The target is the bacterial sulfur carrier protein ThiS: MNLIVNGQPASFSFESGTVLDLLHAYSLEQKMVVVEIDGSIVPKPDWAATQLENGQRIELVHFVGGG

The starting binder is a nanobody, numbered sequentially along its chain: QWQLVESGGGLVQAGGSLRLSCTASGFTLGIPRKAWYRQTAGNEREWVAYISRTGTTYYAKSVKGRFTISRDNAKNTVYLQMNSLKPEDTAVYYCATARPDEDTGEWISYWGQGTPVTVSS

The two are predicted to dock like this:
């Protein structure tokens, strides 16, 4: 599957997957992340049920650990 | 002088309201994506609300309908209006912003020091 993640082309071996699968691929499923697909927010309760589509533009907005 | 500064926290009775403010300065100025997080003792920070680059707002289920995130770009300030407050909302509230690194695409984040909120029964 081919996606645009955080403005960069990304290729994955899975043919179908969810937002949660994408987060797992980035090791972000346990992090402070907001997910946007094509400018729409996908809330955390919906991550496991939201299917990815080839060519989607995805922002994984990671609020990296606070000081 | 690169800061996010929260204010507006305090002690309030259950059912009451508070408005938190978070003002950006330095290199945090003009970063559009803003979030509020909160933290109770012994727990990880919990997401509360988010405002996207385009102004789309989103809320944790526990606060939806009671809290409102907004921003004033002219003042470089993001707000959290908290209504119908409950003792469970007692926490230190943190404002955060994030932007992608132009070269690597990795996220760079900035956090305030937090403003404590106590909701008494």
């Amino acid at each position: 599957m081919n996606l645009i993640v955080n403005g960069q082309p990304a290729s994955f071996s899975f043919e179908s997957g969810t937002v949660l699968d994408l987060l797992h691929a980035y090791s972000l499923e346990q992090k402070m992340v907001v997910v946007e697909i094509d400018g729409s927010i996908v809330p955390k309760p919906d991550w496991a049920a939201t299917q990815l589509e080839n060519g989607q533009r995805i922002e994984l907005v990671h609020f990296v650990g606070g000081g | 002088q690169w800061q996010l500064v929260e204010s507006g926290g305090g002690l309030v009775q259950a059912g009451g309201s508070l408005r938190l403010s978070c003002t950006a300065s330095g290199f945090t100025l003009g970063i559009p994506r803003k979030a509020w997080y909160r933290q109770t003792a012994g727990n990880e920070r919990e997401w509360v609300a988010y405002i996207s680059r385009t102004g789309t707002t989103y809320y944790a289920k526990s606060v939806k309908g009671r809290f409102t995130i907004s921003r004033d770009n002219a003042k470089n300030t993001v707000y959290l209006q908290m209504n119908s407050l409950k003792p469970e909302d007692t926490a230190v509230y943190y404002c955060a912003t994030a932007r992608p690194d132009e070269d690597t695409g990795e996220w760079i984040s900035y956090w305030g020091q937090g403003t404590p909120v106590t909701v008494s029964s």

The site spans several ThiS strands, nearby loops and the C-terminal tail. Binder Ala35, Tyr37, Ala96, Ala98 and Trp111 gather around target Phe63. The binder's CDR2 loop meets target Val34, Glu36, Ile41 and Pro43, while CDR3 follows target Leu60 through Val64. All structures and binding outcomes here are computed predictions, not laboratory measurements.

Each design mutates the current lead, the best binder so far.

Problem: How would Thr56Ala/Pro100Tyr/Ser109Trp change the starting binder's engagement with ThiS?

Solution: It strengthens predicted engagement, and this design becomes the current lead. Binder Tyr100 reaches target Asn6, where proline had no steady contact, and Ala56 keeps threonine's contact with target Ile41. Binder Trp109 retains serine's hydrogen bond to the backbone of target His62 but loses the one to Val64. The pose shifts, and the binder's framework gains hydrogen bonds to the tail's backbone. These added contacts may explain the gain, though no single mutation can be credited.

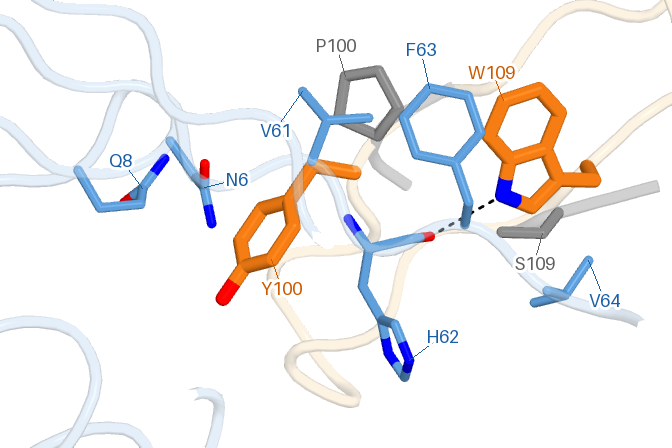
Ser109Trp and Pro100Tyr near target Asn6, His62, Phe63 and Val64, with old side chains gray, new ones orange and target residues blue. Each close-up shows one of several predicted models, with close polar atoms joined by dashes; some don't hold up in repeat predictions, and the text doesn't count them.

Problem: Is Tyr50Phe/Ala56Thr/Trp109Asp a stronger or weaker binder than the current lead?

Solution: Far weaker, by prediction, with no reliable bound arrangement. Binder Phe50 lacks the hydroxyl that bonded to target Glu36, and Asp109 puts a charge where tryptophan lay against hydrophobic target Phe63 and Val64. Either could be costly.

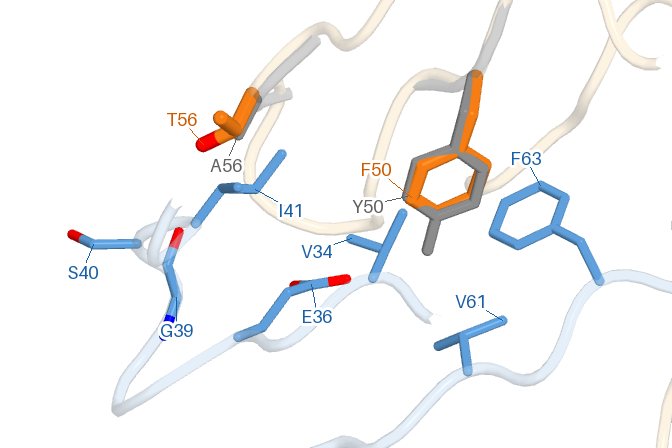
Tyr50Phe and Ala56Thr, overlaid on the lead's pose near target Val34, Glu36 and Ile41.

Problem: Does Thr54Leu/Glu102Lys gain or lose affinity for the target?

Solution: It gains predicted affinity, and both mutations carry forward. Binder Leu54 still touches target Gly39, and binder Lys102 still touches target Gln8, but each gives up its predecessor's hydrogen bond. The contacts do not explain this improvement.

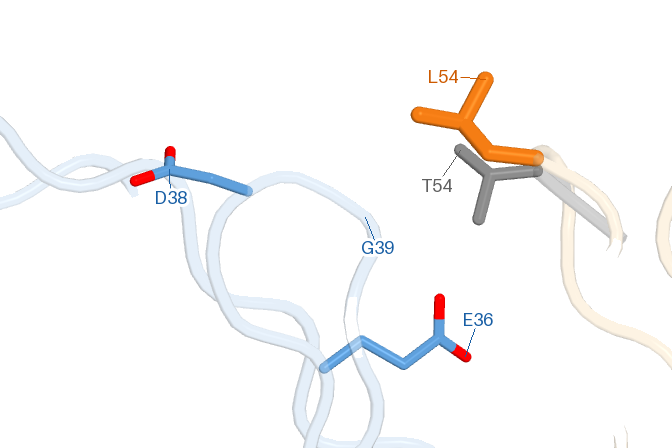
Thr54Leu beside target Glu36, Asp38 and Gly39.

Problem: With Tyr50Phe/Trp107Val, would the binder hold the target more firmly?

Solution: No, far less firmly in the prediction, which yields no trustworthy pose. In the lead, binder Trp107 lies against target Asn6, Leu60, Val61 and His62 and hydrogen-bonds to the Leu60 backbone. Valine has neither that reach nor a side-chain donor, probably compounding the loss of the binder's Tyr50 hydroxyl.

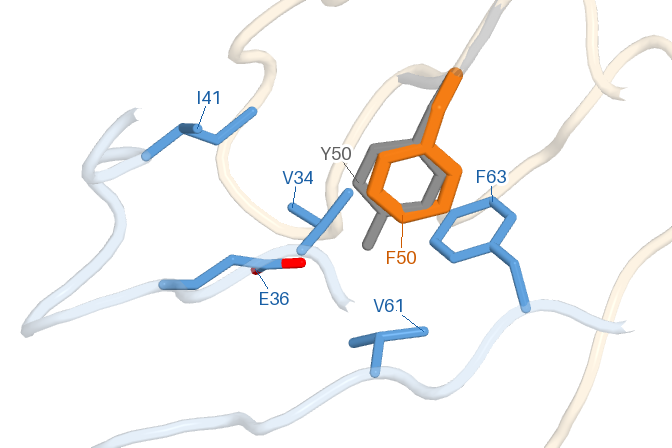
Tyr50Phe, superimposed on the lead's pose among target Val34, Glu36, Ile41 and Phe63.

Problem: Does Arg33Lys/Tyr58Leu hurt binding?

Solution: Yes, it hurts predicted binding. In CDR1, Lys33 keeps arginine's salt bridge to target Glu59, adds one to Glu36 and touches Val61. Binder Leu58, however, only grazes target Val34 and Ile41, whereas tyrosine rested against Val34. Looser packing may outweigh the extra charge pairing.

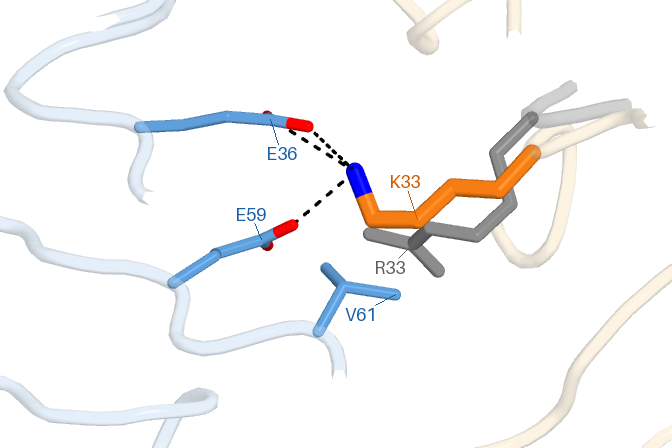
Arg33Lys with target Glu36, Glu59 and Val61.

Problem: How would Arg33Gly/Tyr50Phe/Trp109Asp change engagement?

Solution: It greatly weakens modelled engagement, leaving the binder's placement uncertain. The mutations remove the groups that paired with target Glu59, bonded to Glu36 and covered Phe63 and Val64. Their separate costs cannot be untangled.

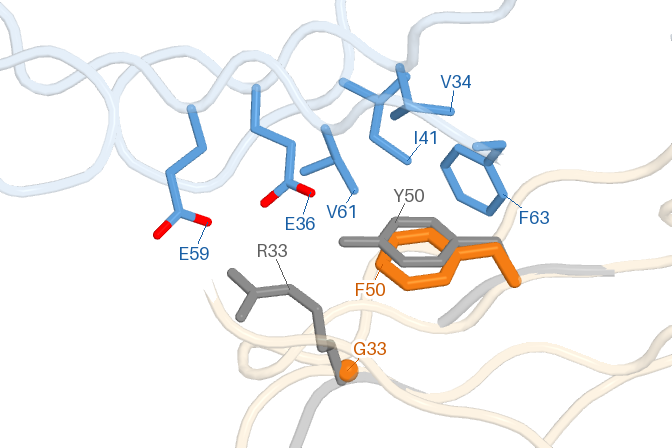
Tyr50Phe and Arg33Gly, laid onto the lead's pose near target Glu36, Glu59 and Phe63.

Problem: Is Trp107Ser/Trp109Leu stronger or weaker than the current lead?

Solution: It is predicted to be much weaker, and no dependable pose emerges. Both CDR3 tryptophans combined broad packing with a hydrogen bond to the target backbone, at Leu60 and His62 respectively. Serine is small and leucine's side chain cannot hydrogen-bond, so the loop plausibly loses its hold.

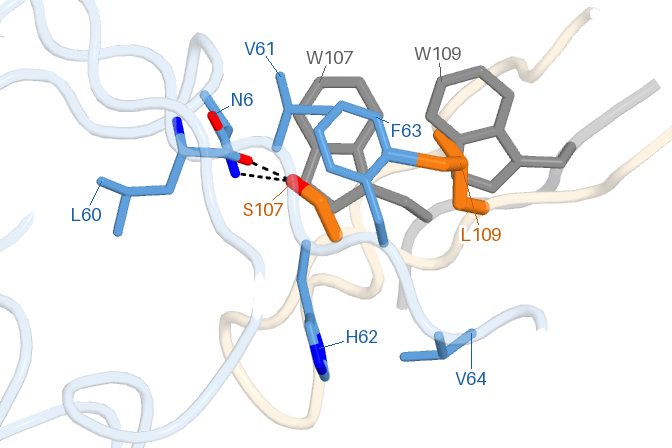
Trp107Ser and Trp109Leu along target Asn6 and Leu60 through Val64.

Problem: Does Arg33His/Trp109Ser gain or lose affinity?

Solution: It loses computed affinity. Binder Ser109 restores the hydrogen bond to the target's Val64 backbone, and contacts around Met32 and Phe63 rearrange. Binder His33 touches target Val61 but forfeits the Glu59 salt bridge. The shorter, mostly neutral histidine is a plausible cause, though it is not tested alone.

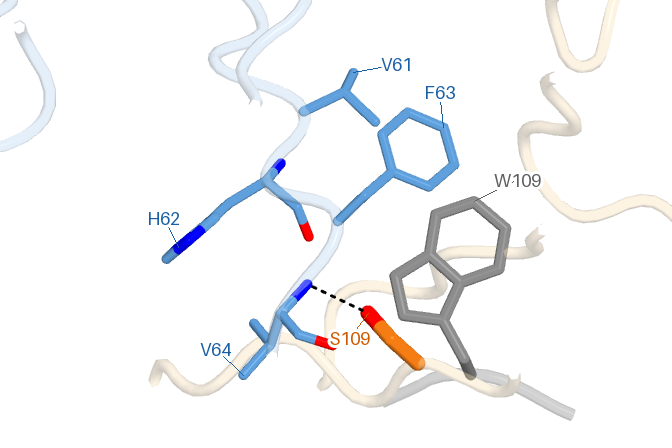
Trp109Ser beside target Val61, His62, Phe63 and Val64.

Problem: Would Tyr58Met/Lys102Trp give the binder a firmer hold?

Solution: No, the predicted hold is less firm. Binder Met58 meets target Val34 as tyrosine did, and binder Trp102 meets target Gln8 as lysine did. With the same partners before and after, the contacts offer no clear reason.

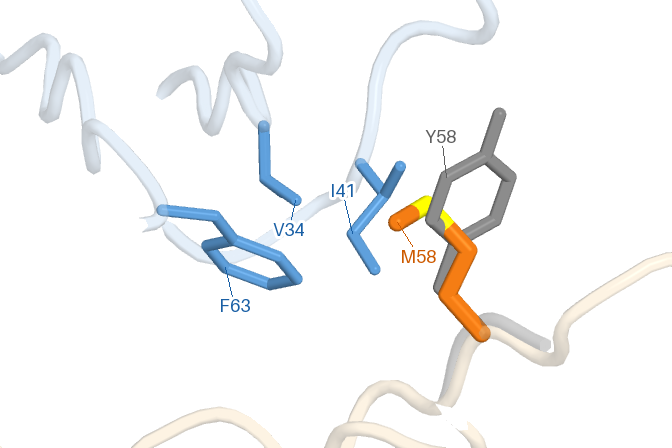
Tyr58Met near target Val34, Ile41 and Phe63.

Problem: Does Tyr100Phe/Trp107Tyr hurt binding?

Solution: Yes, predicted binding suffers badly, and the complex cannot be modelled reliably. Both positions stay aromatic, but binder Phe100 drops a hydroxyl from the ring beside target Asn6. Binder Tyr107 may be unable to match tryptophan's shape and its bond to the target's Leu60 backbone. Even conservative substitutions can be expensive.

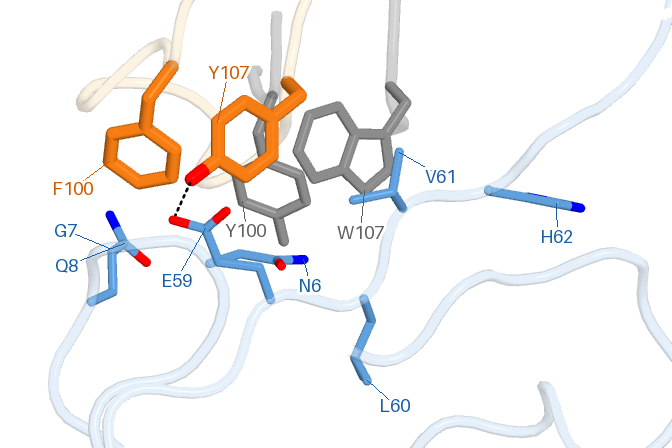
Trp107Tyr and Tyr100Phe with target Asn6, Leu60, Val61 and His62.

Problem: How would Ser52Thr/Lys102Thr/Trp109Tyr alter engagement?

Solution: It sharply weakens predicted engagement. In the lead, binder Ser52 skims target Glu36 and Gly39, binder Lys102 meets target Gln8, and binder Trp109 lies along the tail. Threonine's branching or tyrosine's differently placed donor might fit poorly, but without a credible pose the cause stays open.

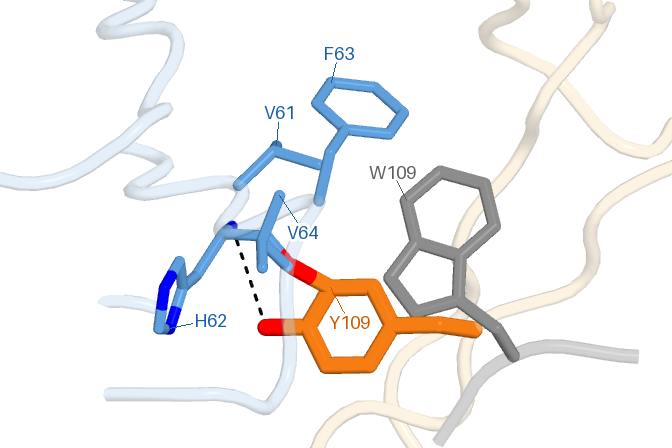
Trp109Tyr alongside target Val61 through Val64.

Problem: Is Leu54Lys/Ala56Phe/Lys102His a stronger or weaker binder than the current lead?

Solution: Weaker, as modelled. Binder Lys54 adds a hydrogen bond to the target's Asp38 backbone, binder Phe56 spreads over target Gly39, Ser40 and Ile41, and binder His102 bonds to target Gln8. Binder Arg53 also gains a salt bridge to target Glu59. These gains leave the decline unexplained: more contacts need not make a better design.

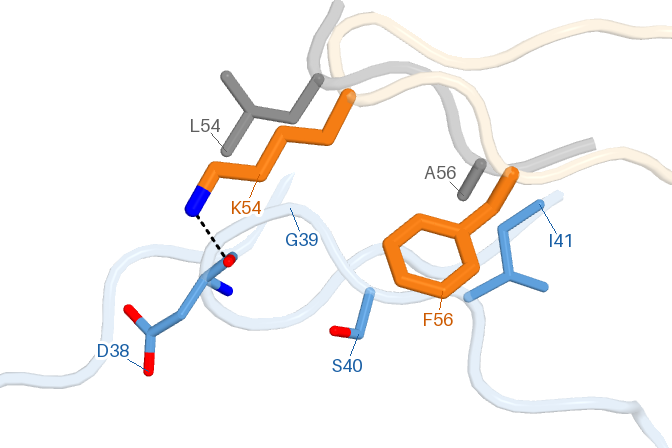
Ala56Phe and Leu54Lys beside target Asp38 through Ile41.

Problem: Does Leu54Arg/Ala56Arg gain or lose affinity?

Solution: It loses a great deal of predicted affinity and finds no convincing placement. The replaced CDR2 side chains were nonpolar and rested on target Gly39 and Ile41. Two long, positive side chains next to binder Arg53 may crowd this patch or repel one another.

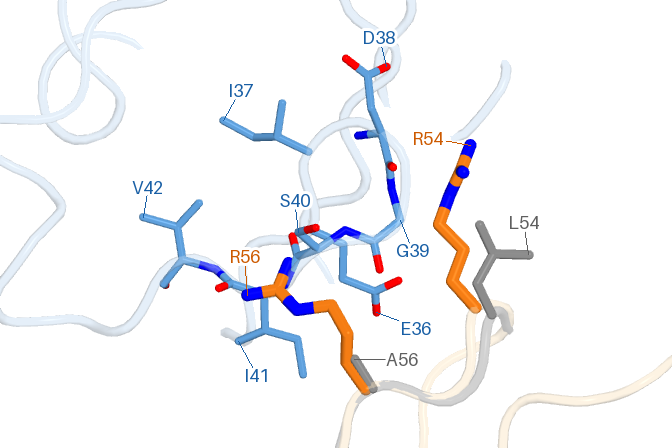
Ala56Arg and Leu54Arg, overlaid on the lead's pose near target Asp38, Gly39 and Ile41.

Problem: With Arg33Asn/Ser52Arg, would the binder hold on more firmly?

Solution: No, it is expected to hold far less firmly, and its pose is unresolved. Neutral Asn33 cannot preserve the binder's salt bridge to target Glu59. Adding a bulky positive residue at binder position 52, near target Glu36 and Gly39, apparently does not compensate.

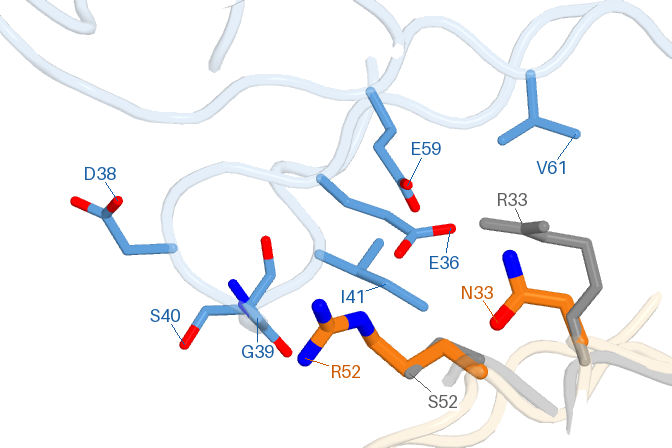
Ser52Arg and Arg33Asn, superimposed on the lead's pose near target Glu36, Gly39 and Glu59.

Problem: Does Tyr58Glu/Trp109Ser hurt binding?

Solution: No, it greatly helps predicted binding, and this design becomes the current lead. Binder Glu58 lies against target Ile41 and Pro43 instead of Val34, presumably using its side-chain carbons. Binder Ser109 bonds to the backbone of both target His62 and Val64. Binder Ala35 and Tyr37 regain target Phe63 and Met32 as binder Trp47 leaves them, and binder Leu54 leaves target Gly39.

Ser109 appeared earlier in a poorer design that carried His33. The difference may lie in keeping Arg33, adding Glu58, or both.

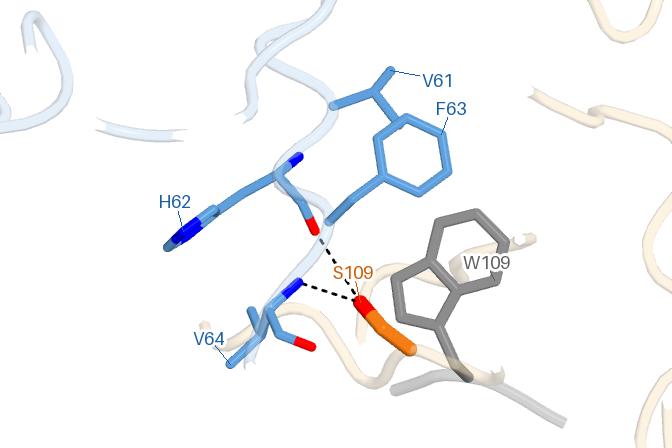
Trp109Ser with target Val61, His62, Phe63 and Val64.

Problem: How would Tyr50Phe/Ser52Ala change engagement?

Solution: It greatly weakens computed engagement. Binder Phe50 keeps all of tyrosine's packing partners but loses the hydrogen bond to target Glu36, while binder position 52 makes only glancing contact before and after. Binder Ser109 also loses its bond to target His62. The missing tyrosine hydroxyl is the likeliest cause, consistent with the other Phe50 designs.

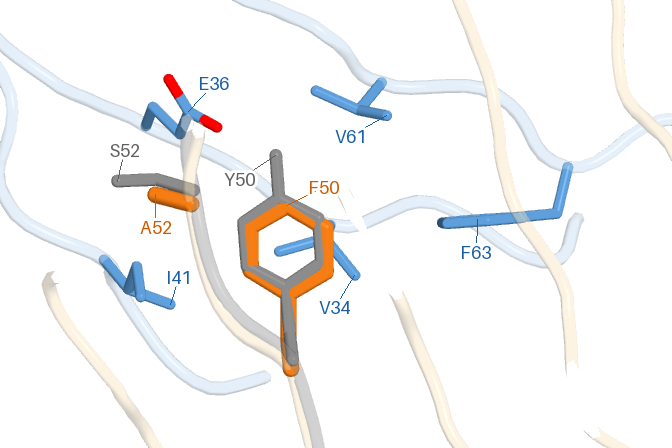
Tyr50Phe and Ser52Ala among target Val34, Glu36, Ile41 and Phe63.

Problem: Is Tyr50Arg/Ala96Tyr/Trp107His stronger or weaker than the current lead?

Solution: Far weaker in the prediction, with no well-defined complex. Binder Arg50 replaces a ring that covered target Val34, Ile41 and Phe63, and binder His107 offers less surface than tryptophan. Binder Tyr96 may also crowd target Phe63, which alanine accommodated.

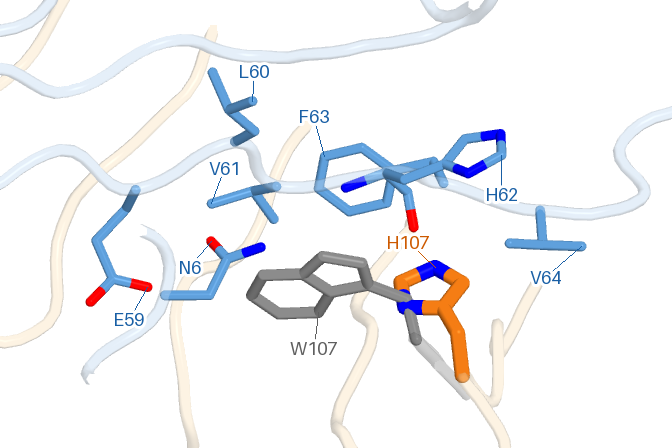
Trp107His, laid onto the lead's pose near target Asn6, Leu60, Val61 and His62.

Problem: Does Ser52Arg/Trp107Asp gain or lose affinity?

Solution: It loses predicted affinity by a wide margin. Binder Arg52 forms a salt bridge with target Glu36, which serine only brushed. Binder Asp107 bonds to target His62 and touches Val64 but abandons Asn6, Leu60 and Val61. The new polar contacts seem unable to replace tryptophan's packing and backbone bond.

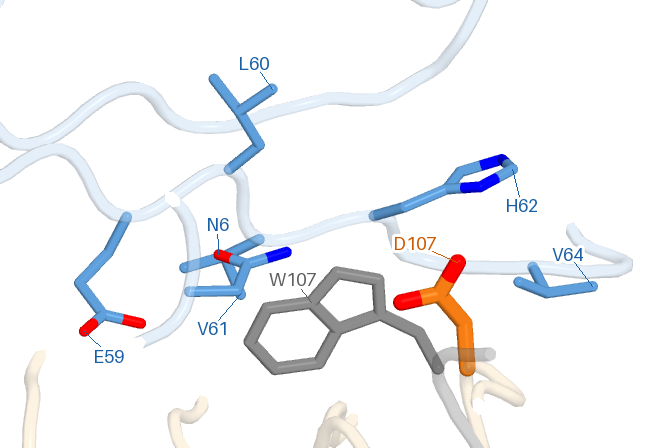
Trp107Asp near target Asn6, Leu60, His62 and Val64.

The best design of the series carries Thr54Leu/Thr56Ala/Tyr58Glu/Pro100Tyr/Glu102Lys, with position 109 back at serine. It has a confidently modelled interface and is predicted to bind far better than the start.

Its sequence is: QWQLVESGGGLVQAGGSLRLSCTASGFTLGIPRKAWYRQTAGNEREWVAYISRLGATEYAKSVKGRFTISRDNAKNTVYLQMNSLKPEDTAVYYCATARYDKDTGEWISYWGQGTPVTVSS

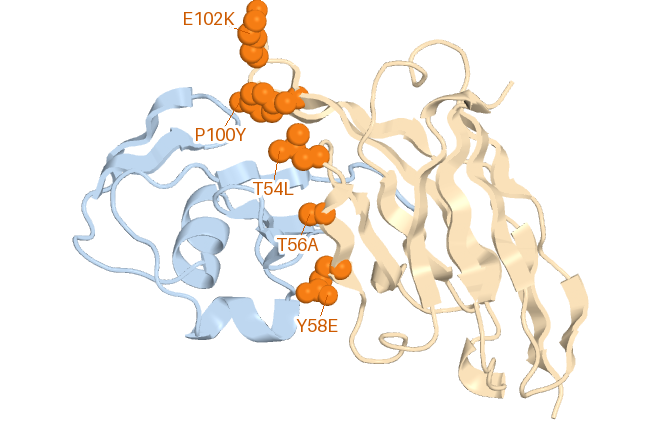
The whole complex, with ThiS pale blue, the binder pale orange and side chains that differ from the start as orange spheres.

Against ThiS, the predictions favor two aromatic anchors on the binder. Tyr50 covers target Val34, Ile41 and Phe63 while bonding to Glu36, and Trp107 spans target Asn6 and Leu60 through His62 while bonding to the backbone. Every design replacing either fares far worse, although each also carries other mutations.

Around target Phe63, the favored binder keeps small alanines at 35, 96 and 98, flanked by aromatic Tyr37 and Trp111. It pairs Arg33 with target Glu59 and sets Tyr100 against target Asn6. It also combines Glu58, over target Ile41 and Pro43, with a small hydrogen-bonding Ser109 along the tail. Binder Leu54, Ala56 and Lys102 are retained, but their roles are less clear.

The predictions argue against removing the binder's Tyr50 hydroxyl, shrinking Trp107, giving up the positive charge at 33, putting aspartate at 109, or combining a positive residue at 54 with a bulky one at 56. Extra salt bridges do not appear to repay the loss of an anchor.